Varying a nanobody against an ArsC family protein

The target was an ArsC family protein from Pseudomonadota, with this sequence: MKGAFLLCFTASKHKEIAALITVYGIKNCDTIKKARNWLSDNDIEYRFHDFRADGLDAATIELWIAQAGWETVLNRRGTTWRKLDPSIQEATTSDNVAALLAEHPAMIKRPVLDNDGVITIGFKAEQYQTIFN

The binder was a nanobody (VHH), which started as: EVQLVESGGGLVQPGGSLTLSCAASGFTISTFNMAWYRQAPGKKRELVAGIESGGSTRYMDSVKGRFTISRDNAKNSVYLQMNSLRAEDTAVYYCAAFLIDVDDGLMLAEYWGQGTLVTVSS

Structure prediction before any mutation:
């Protein structure tokens, strides 16, 4: 028992030493694959959070909106947004968008990179290179 | 030279109030999203409040109803009114500015101040 506690404790401390980096998105999206491959190719440790499999609450989305702005976080170019009832589209404002995105996470621009609280939306290799190098 | 300079921190009793100011120079805040962050000793930096270039505001749950963020583009400044202060609000407070391309989400600029200390103690 005591040896198992020490090993678990050591593993937790080792993980805590690395900067906490989370990539949010949808697992099989091409842009997500590109971002994850770039991070792995550059030996950057990260956690992947899938919007659908792992869930996503409105409070988390509110934090992203606070940095990037609600119009930046909302993907209006995708089919999920374009298929919404036009009355819902017209009623969408900064006040209600986080709840809407929690219901329809496919409308979130992705990936969302959380680098120790600093949010980056989308993937461009040049941008990731600036962030990590 | 781009700078964000925070001021207004200090020692205050629980229940008291402070107003933090953030003066920007070397750039114009009008198109930037502005935010206040804080970092308590031994804790991670956390977002406190944000204000978009269009004026929309957001707050972390623990400060809602007590803190108010505002911007004055003419004075190139951002403010945080802090009321009903608690010991848990003790931290270094940082002003941050983010310029984001709305269409592709590319961060075009990211600026941080050096911080101002707020201590809430009896």
């Amino acid at each position: 028992m005591k040896g198992a506690f020490l090993l678990c404790f050591t593993a937790s401390k080792h993980k805590e030493i690395a900067a906490l980096i989370t990539v949010y998105g949808i697992k099989n999206c091409d842009t997500i694959k590109k971002a994850r491959n770039w991070l792995s190719d550059n030996d950057i440790e990260y956690r992947f959070h899938d919007f659908r499999a792992d869930g996503l609450d409105a409070a988390t989305i509110e934090l992203w909106i606070a940095q990037a702005g609600w119009e930046t976080v909302l993907n209006r170019r995708g089919t999920t947004w374009r298929k919404l009832d036009p009355s819902i589209q017209e009623a969408t404002t900064s006040d209600n968008v986080a709840a809407l995105l929690a219901e329809h996470p496919a409308m979130i621009k992705r990936p969302v990179l959380d680098n120790d609280g600093v949010i980056t939306i989308g993937f461009k290799a040049e941008q990731y290179q600036t962030i990590f190098n | 030279e781009v700078q964000l300079v925070e001021s207004g921190g200090g020692l205050v009793q629980p229940g008291g109030s402070l107003t933090l100011s953030c003066a920007a120079s070397g750039f114009t805040i009008s198109t930037f999203n502005m935010a206040w962050y804080r970092q308590a000793p031994g804790k991670k930096r956390e977002l406190v409040a944000g204000i978009e270039s269009g004026g929309s505001t957001r707050y972390m749950d623990s400060v809602k109803g007590r803190f108010t963020i505002s911007r004055d583009n003419a004075k190139n400044s951002v403010y945080l009114q802090m009321n009903s202060l608690r010991a848990e609000d003790t931290a270094v407070y940082y002003c941050a500015a983010f310029l984001i391309d709305v269409d592709d989400g590319l961060m075009l600029a990211e600026y941080w101040g050096q911080g101002t200390l707020v201590t809430v103690s009896s």

Residues are numbered sequentially along each chain, not by an antibody scheme. All structures and binding effects described here were predicted by computer rather than measured.

The site centred on target residues E62 to T72, a mostly helical stretch, with further contacts at S94, K109, D116, K124 and Q127. The nanobody met it with all three CDR loops and part of its framework. Each step was made from, and compared with, the baseline, meaning the best design so far.

Step 1 was I100→T in CDR3, where the isoleucine rested against target A68 and T72. Predicted affinity fell sharply, and the change was dropped. No reliable binding pose emerged, perhaps because the smaller, polar threonine could not replace a hydrophobic contact.

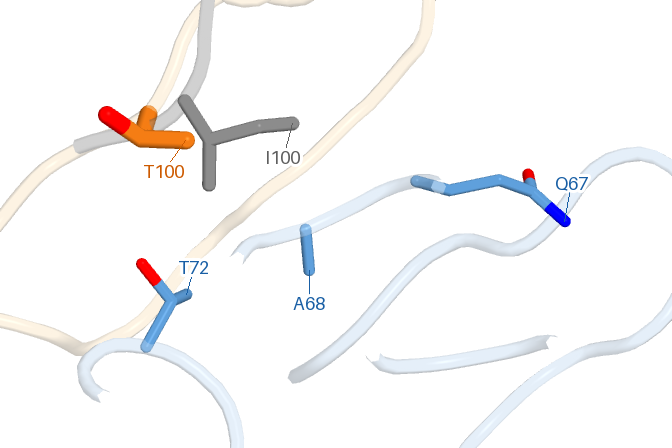
I100→T near target Q67, A68 and T72, with the old side chain gray, the new one orange and target residues blue. Each close-up shows one of several predicted models, with close polar atoms joined by dashes; the description keeps to bonds found in a majority of the models.

Step 2 combined G50→Y/E52→T/F98→R. The glycine grazed target A66, the glutamate met target G69 and hydrogen-bonded to the W70 backbone, and the phenylalanine lay on target Q67. With these changes in place, the binder was predicted to fall far short of the baseline. It could not be placed with confidence. Crowding or lost contacts may have been responsible, but no single change could be blamed.

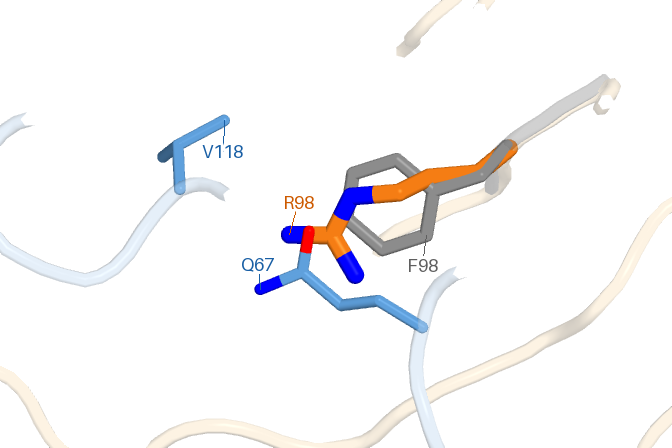
F98→R near target Q67 and V118, with the variant overlaid on the earlier pose.

Step 3 tried F98→Q alone, replacing the ring on target Q67 with an amide. Against the baseline, the variant was expected to bind far more weakly. Its pose was uncertain, suggesting that a flexible polar chain was a poor substitute for the ring's broad surface.

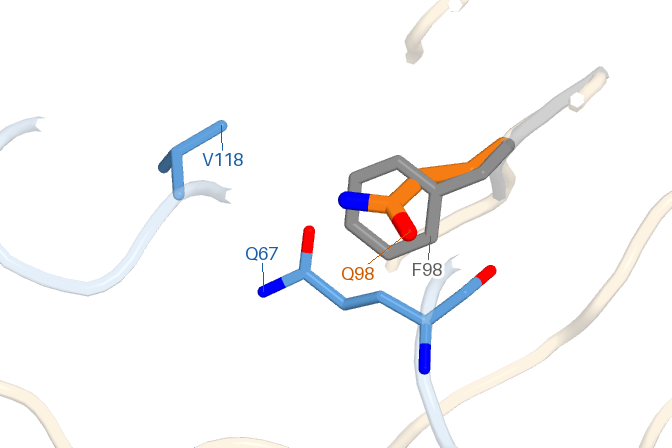
F98→Q beside target Q67 and V118.

Step 4 made R58→H in CDR2. The arginine lay across target E62, I65 and A66, forming a salt bridge to E62 and a hydrogen bond to the target's S94 backbone. Once the binder acquired histidine, the modelled complex was far more stable, and this became the baseline. H58 kept the packing and hydrogen-bonded to target E62, while binder Y37 gained a hydrogen bond to the backbone of target G117. A compact ring may have seated the binder better, outweighing the lost salt bridge.

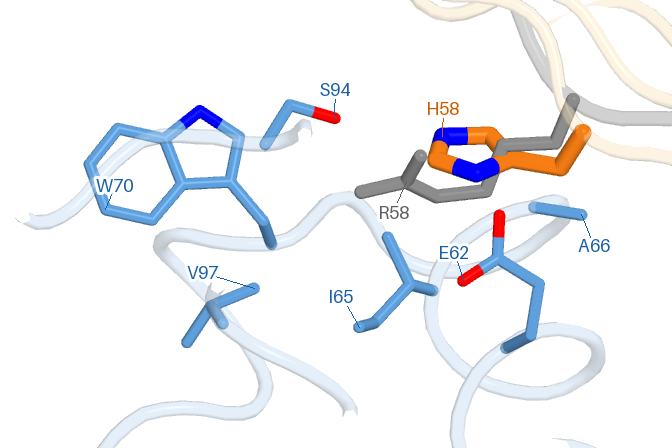
R58→H among target E62, I65, A66 and S94.

Step 5 introduced L106→S/M107→Y/E110→V in CDR3. The leucine leaned on target Q127, the methionine brushed target Q67, V118, I119 and Q127, and the glutamate just reached target V118. Together the changes greatly lowered predicted affinity and were set aside. Y107 settled against target A68 and I119, and binder M60 against target L63, but S106 made only faint contacts. Hydrogen bonds to target S94 and K109 also vanished, losses that probably outweighed the new packing.

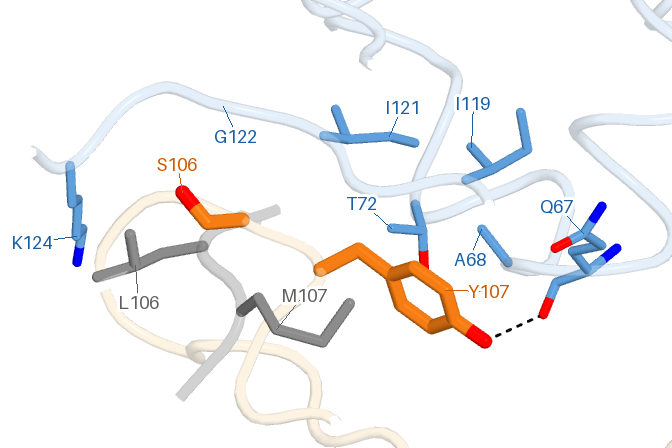
M107→Y and L106→S near target A68, I119, I121 and K124, with the old binder overlaid on the new pose.

Step 6 was E52→M/H58→W/V102→E. The old residues hydrogen-bonded to target W70, E62 and K109 respectively, and the valine also touched target E71. Computed affinity went steeply down, so the baseline stood. No dependable pose was found. Methionine would forfeit the glutamate's hydrogen bond, tryptophan might crowd the helix, and E102 might repel target E71, but these effects were not separated.

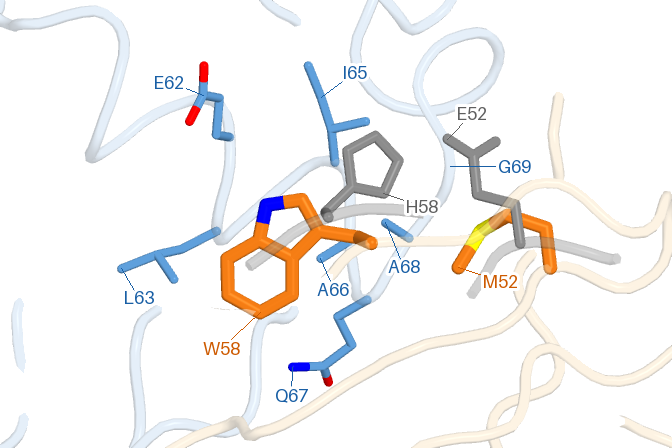
H58→W and E52→M along target E62, I65, A66 and G69.

Step 7 tested E52→W, at the residue that touched target G69 and bonded to the W70 backbone. With tryptophan there, the modelled binder appeared to underperform the baseline badly. Its placement was unresolved. A large aromatic group probably suited this spot less well than a slender hydrogen-bond acceptor.

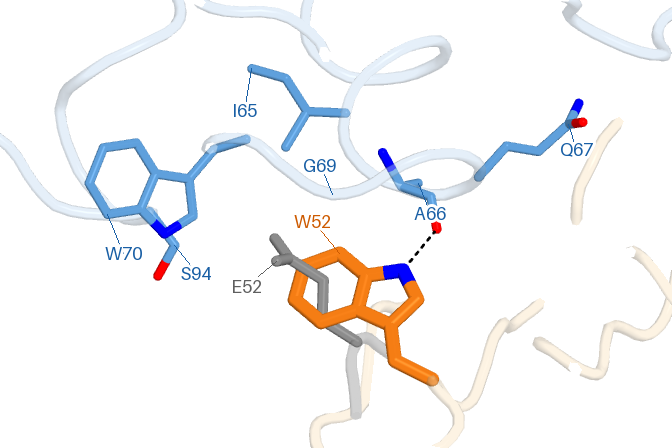
E52→W near target G69, W70 and S94.

Step 8 made Y59→H in CDR2, where the tyrosine only skimmed target E62 and L63. In the computed comparison, the variant bound more weakly than the baseline and was not kept. H59 had no lasting target contact. Binder M60 gained packing on target L63, but binder L47 and H58 lost theirs on target A66 and E62 respectively, and binder D103 lost its backbone bond to target K109. The tyrosine may have helped position its neighbours.

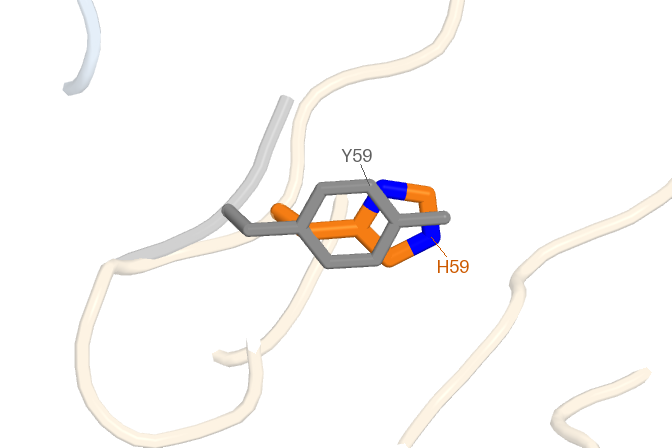
Y59→H, with no target residue near enough to be drawn.

Step 9 combined S56→L/F98→V/L106→G. The serine hydrogen-bonded to target S94, while the other two rested on target Q67 and Q127. With these substitutions, the complex was expected to be much less stable, and they were discarded. No trustworthy pose remained. Removing a hydroxyl and trimming two packing side chains plausibly cost too much at once.

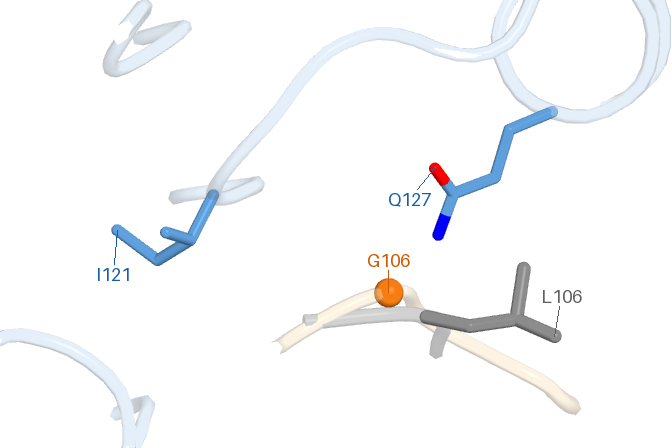
L106→G beside target I121 and Q127.

Step 10 tried M107→I, where the methionine lightly touched target Q67, V118, I119 and Q127. The change raised predicted affinity and joined the baseline. I107 kept those light contacts and added one with target T120, while binder L106 gained packing against target K124. The stiffer, branched side chain may have steadied CDR3 beside the target's strand.

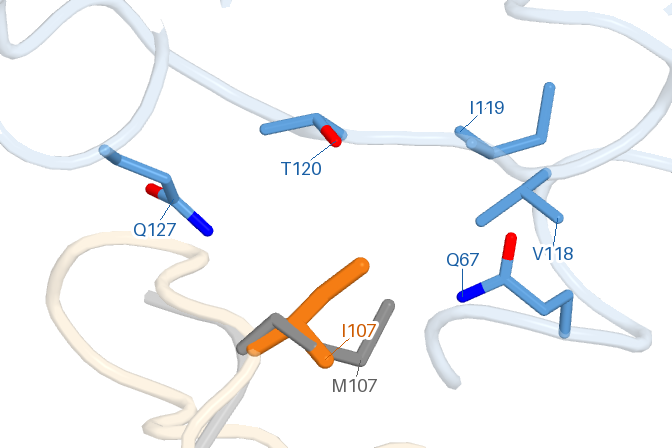
M107→I near target Q67, V118, I119, T120 and Q127.

Step 11 was N33→Y in CDR1, where the asparagine hydrogen-bonded to the backbone of target Q67 and A68. Predicted affinity dropped heavily, so asparagine stayed. The variant had no convincing pose. Tyrosine was probably too large to reproduce the amide's close approach to the backbone.

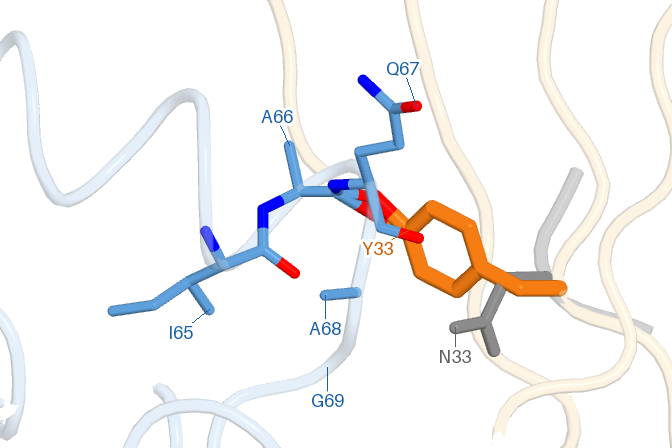
N33→Y against target A66, Q67, A68 and G69.

Step 12 introduced V102→A/G105→Q/E110→R. The valine touched target E71 and bonded through its backbone to target K109, the glycine grazed target T72 and I121, and the glutamate grazed target V118. Carrying all three, the binder was predicted to trail the baseline by a wide margin. Its pose could not be settled. Reduced packing, a less flexible loop or the reversed charge could each have contributed.

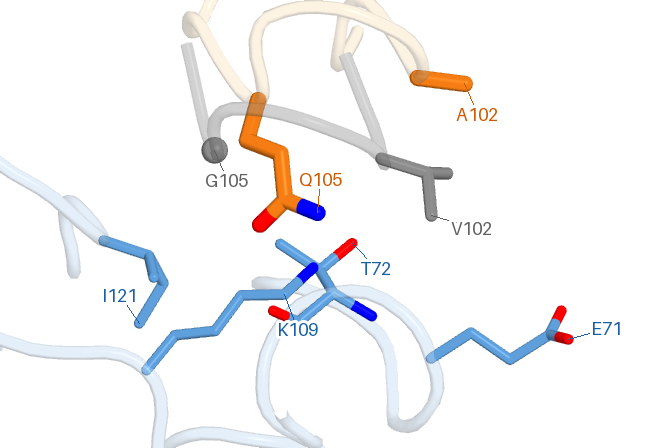
G105→Q and V102→A near target E71, T72, K109 and I121, with the variant overlaid on the earlier pose.

Step 13 made T57→A/D103→E/D104→T. Binder T57 had no persistent target contact, D103 by now only brushed target K109, and D104 formed a salt bridge with target K124. Compared with the baseline, the variant was predicted to bind more tightly, and all three changes were carried forward. A57 still made no stable contact, E103 lightly touched target R77 and K109, and T104 skimmed target I121 and K124. These contacts did not explain the gain, though the salt bridge was evidently dispensable in this combination.

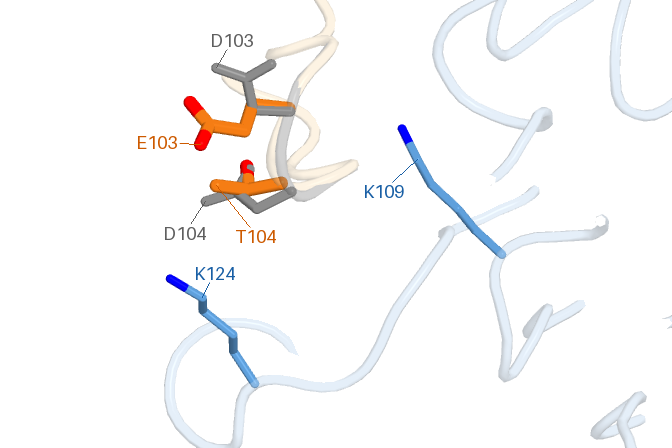
D104→T and D103→E near target K109 and K124.

Step 14 tested F98→T, exchanging the ring on target Q67 for a short polar side chain. Given this change, the modelled complex was far less stable, and the baseline held. T98 scarcely reached target Q67. Binder Y37 gained packing there but lost its hold on target G117, and binder H58 lost contact with target S94. Y37 may have shifted toward the space the ring left.

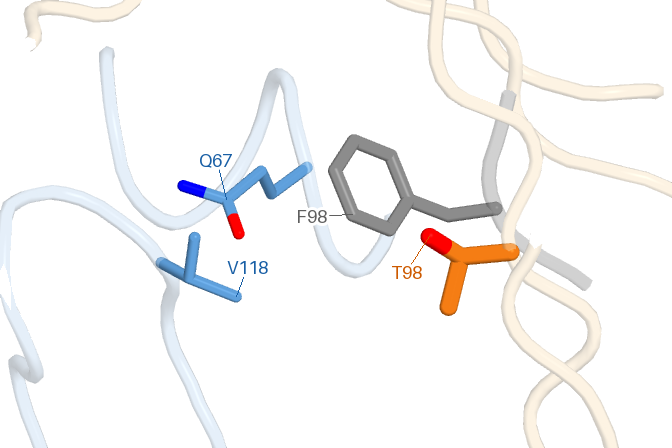
F98→T beside target Q67 and V118.

Step 15 tried G50→I in CDR2, where the glycine made glancing contact with target A66. The change lowered computed affinity severely and was rejected. I50 pressed against target A66, but the binder adopted a different pose. The original arrangement probably had no room for a bulky side chain here, which would also fit the tyrosine in step 2.

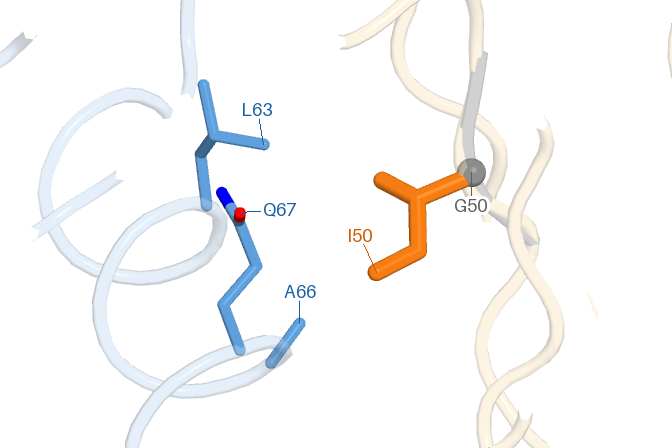
G50→I near target L63, A66 and Q67, with the old binder overlaid on the new pose.

Step 16 was F98→L, replacing the ring on target Q67 with an aliphatic group. Predicted affinity went down, so phenylalanine was retained. L98 still lay against target Q67, but binder Y37 lost its hydrogen bond to target G117. The penalty was milder than with glutamine or threonine, suggesting that hydrophobic bulk supplied part of what the ring offered.

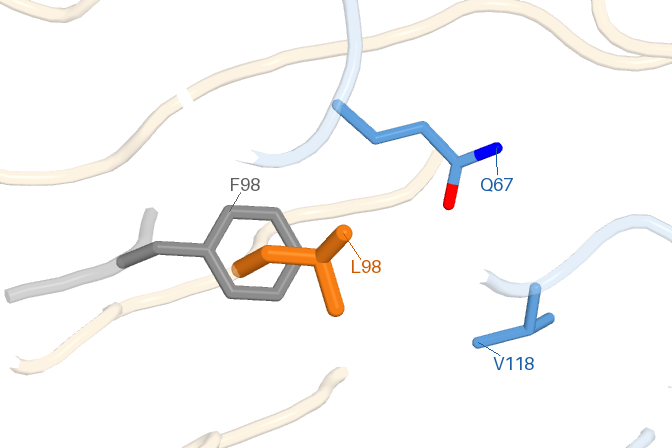
F98→L beside target Q67 and V118.

The best design came from step 13 and carried T57→A/R58→H/D103→E/D104→T/M107→I. It was predicted to bind far better than the start, with a confidently modelled interface. Its sequence was: EVQLVESGGGLVQPGGSLTLSCAASGFTISTFNMAWYRQAPGKKRELVAGIESGGSAHYMDSVKGRFTISRDNAKNSVYLQMNSLRAEDTAVYYCAAFLIDVETGLILAEYWGQGTLVTVSS

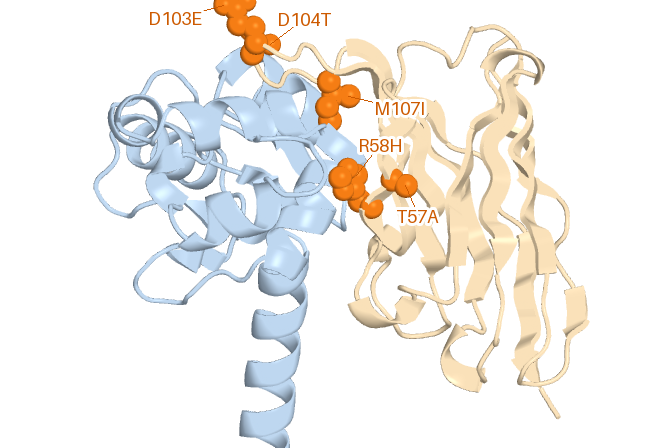
The whole final complex, with the target pale blue, the binder pale orange and side chains that differ from the start as orange spheres.

Overall, the predictions favored a close fit around target E62 to T72. On the binder, that meant an aromatic F98 over target Q67, a hydrophobic I100 against target A68 and T72, and a compact, hydrogen-bonding H58 at target E62. Binder N33 and E52 supplied polar groups to the target's backbone, while G50 appeared to leave room for the helix. The framework contributed too, with Y37 bonding to target Q67 and G117, R45 pairing with target D116, and L47 and W112 adding packing.

Toward the edges, the favored binder kept S56 for its bond to target S94, nonpolar V102 and L106 against target E71 and Q127, a branched I107, and tyrosine at 59. The predictions argued against bulky residues at binder positions 33, 50 and 52, and against smaller or polar ones at 98 and 100. Preserving this packing and these backbone bonds seemed to matter more than keeping the salt bridges to target E62 and K124.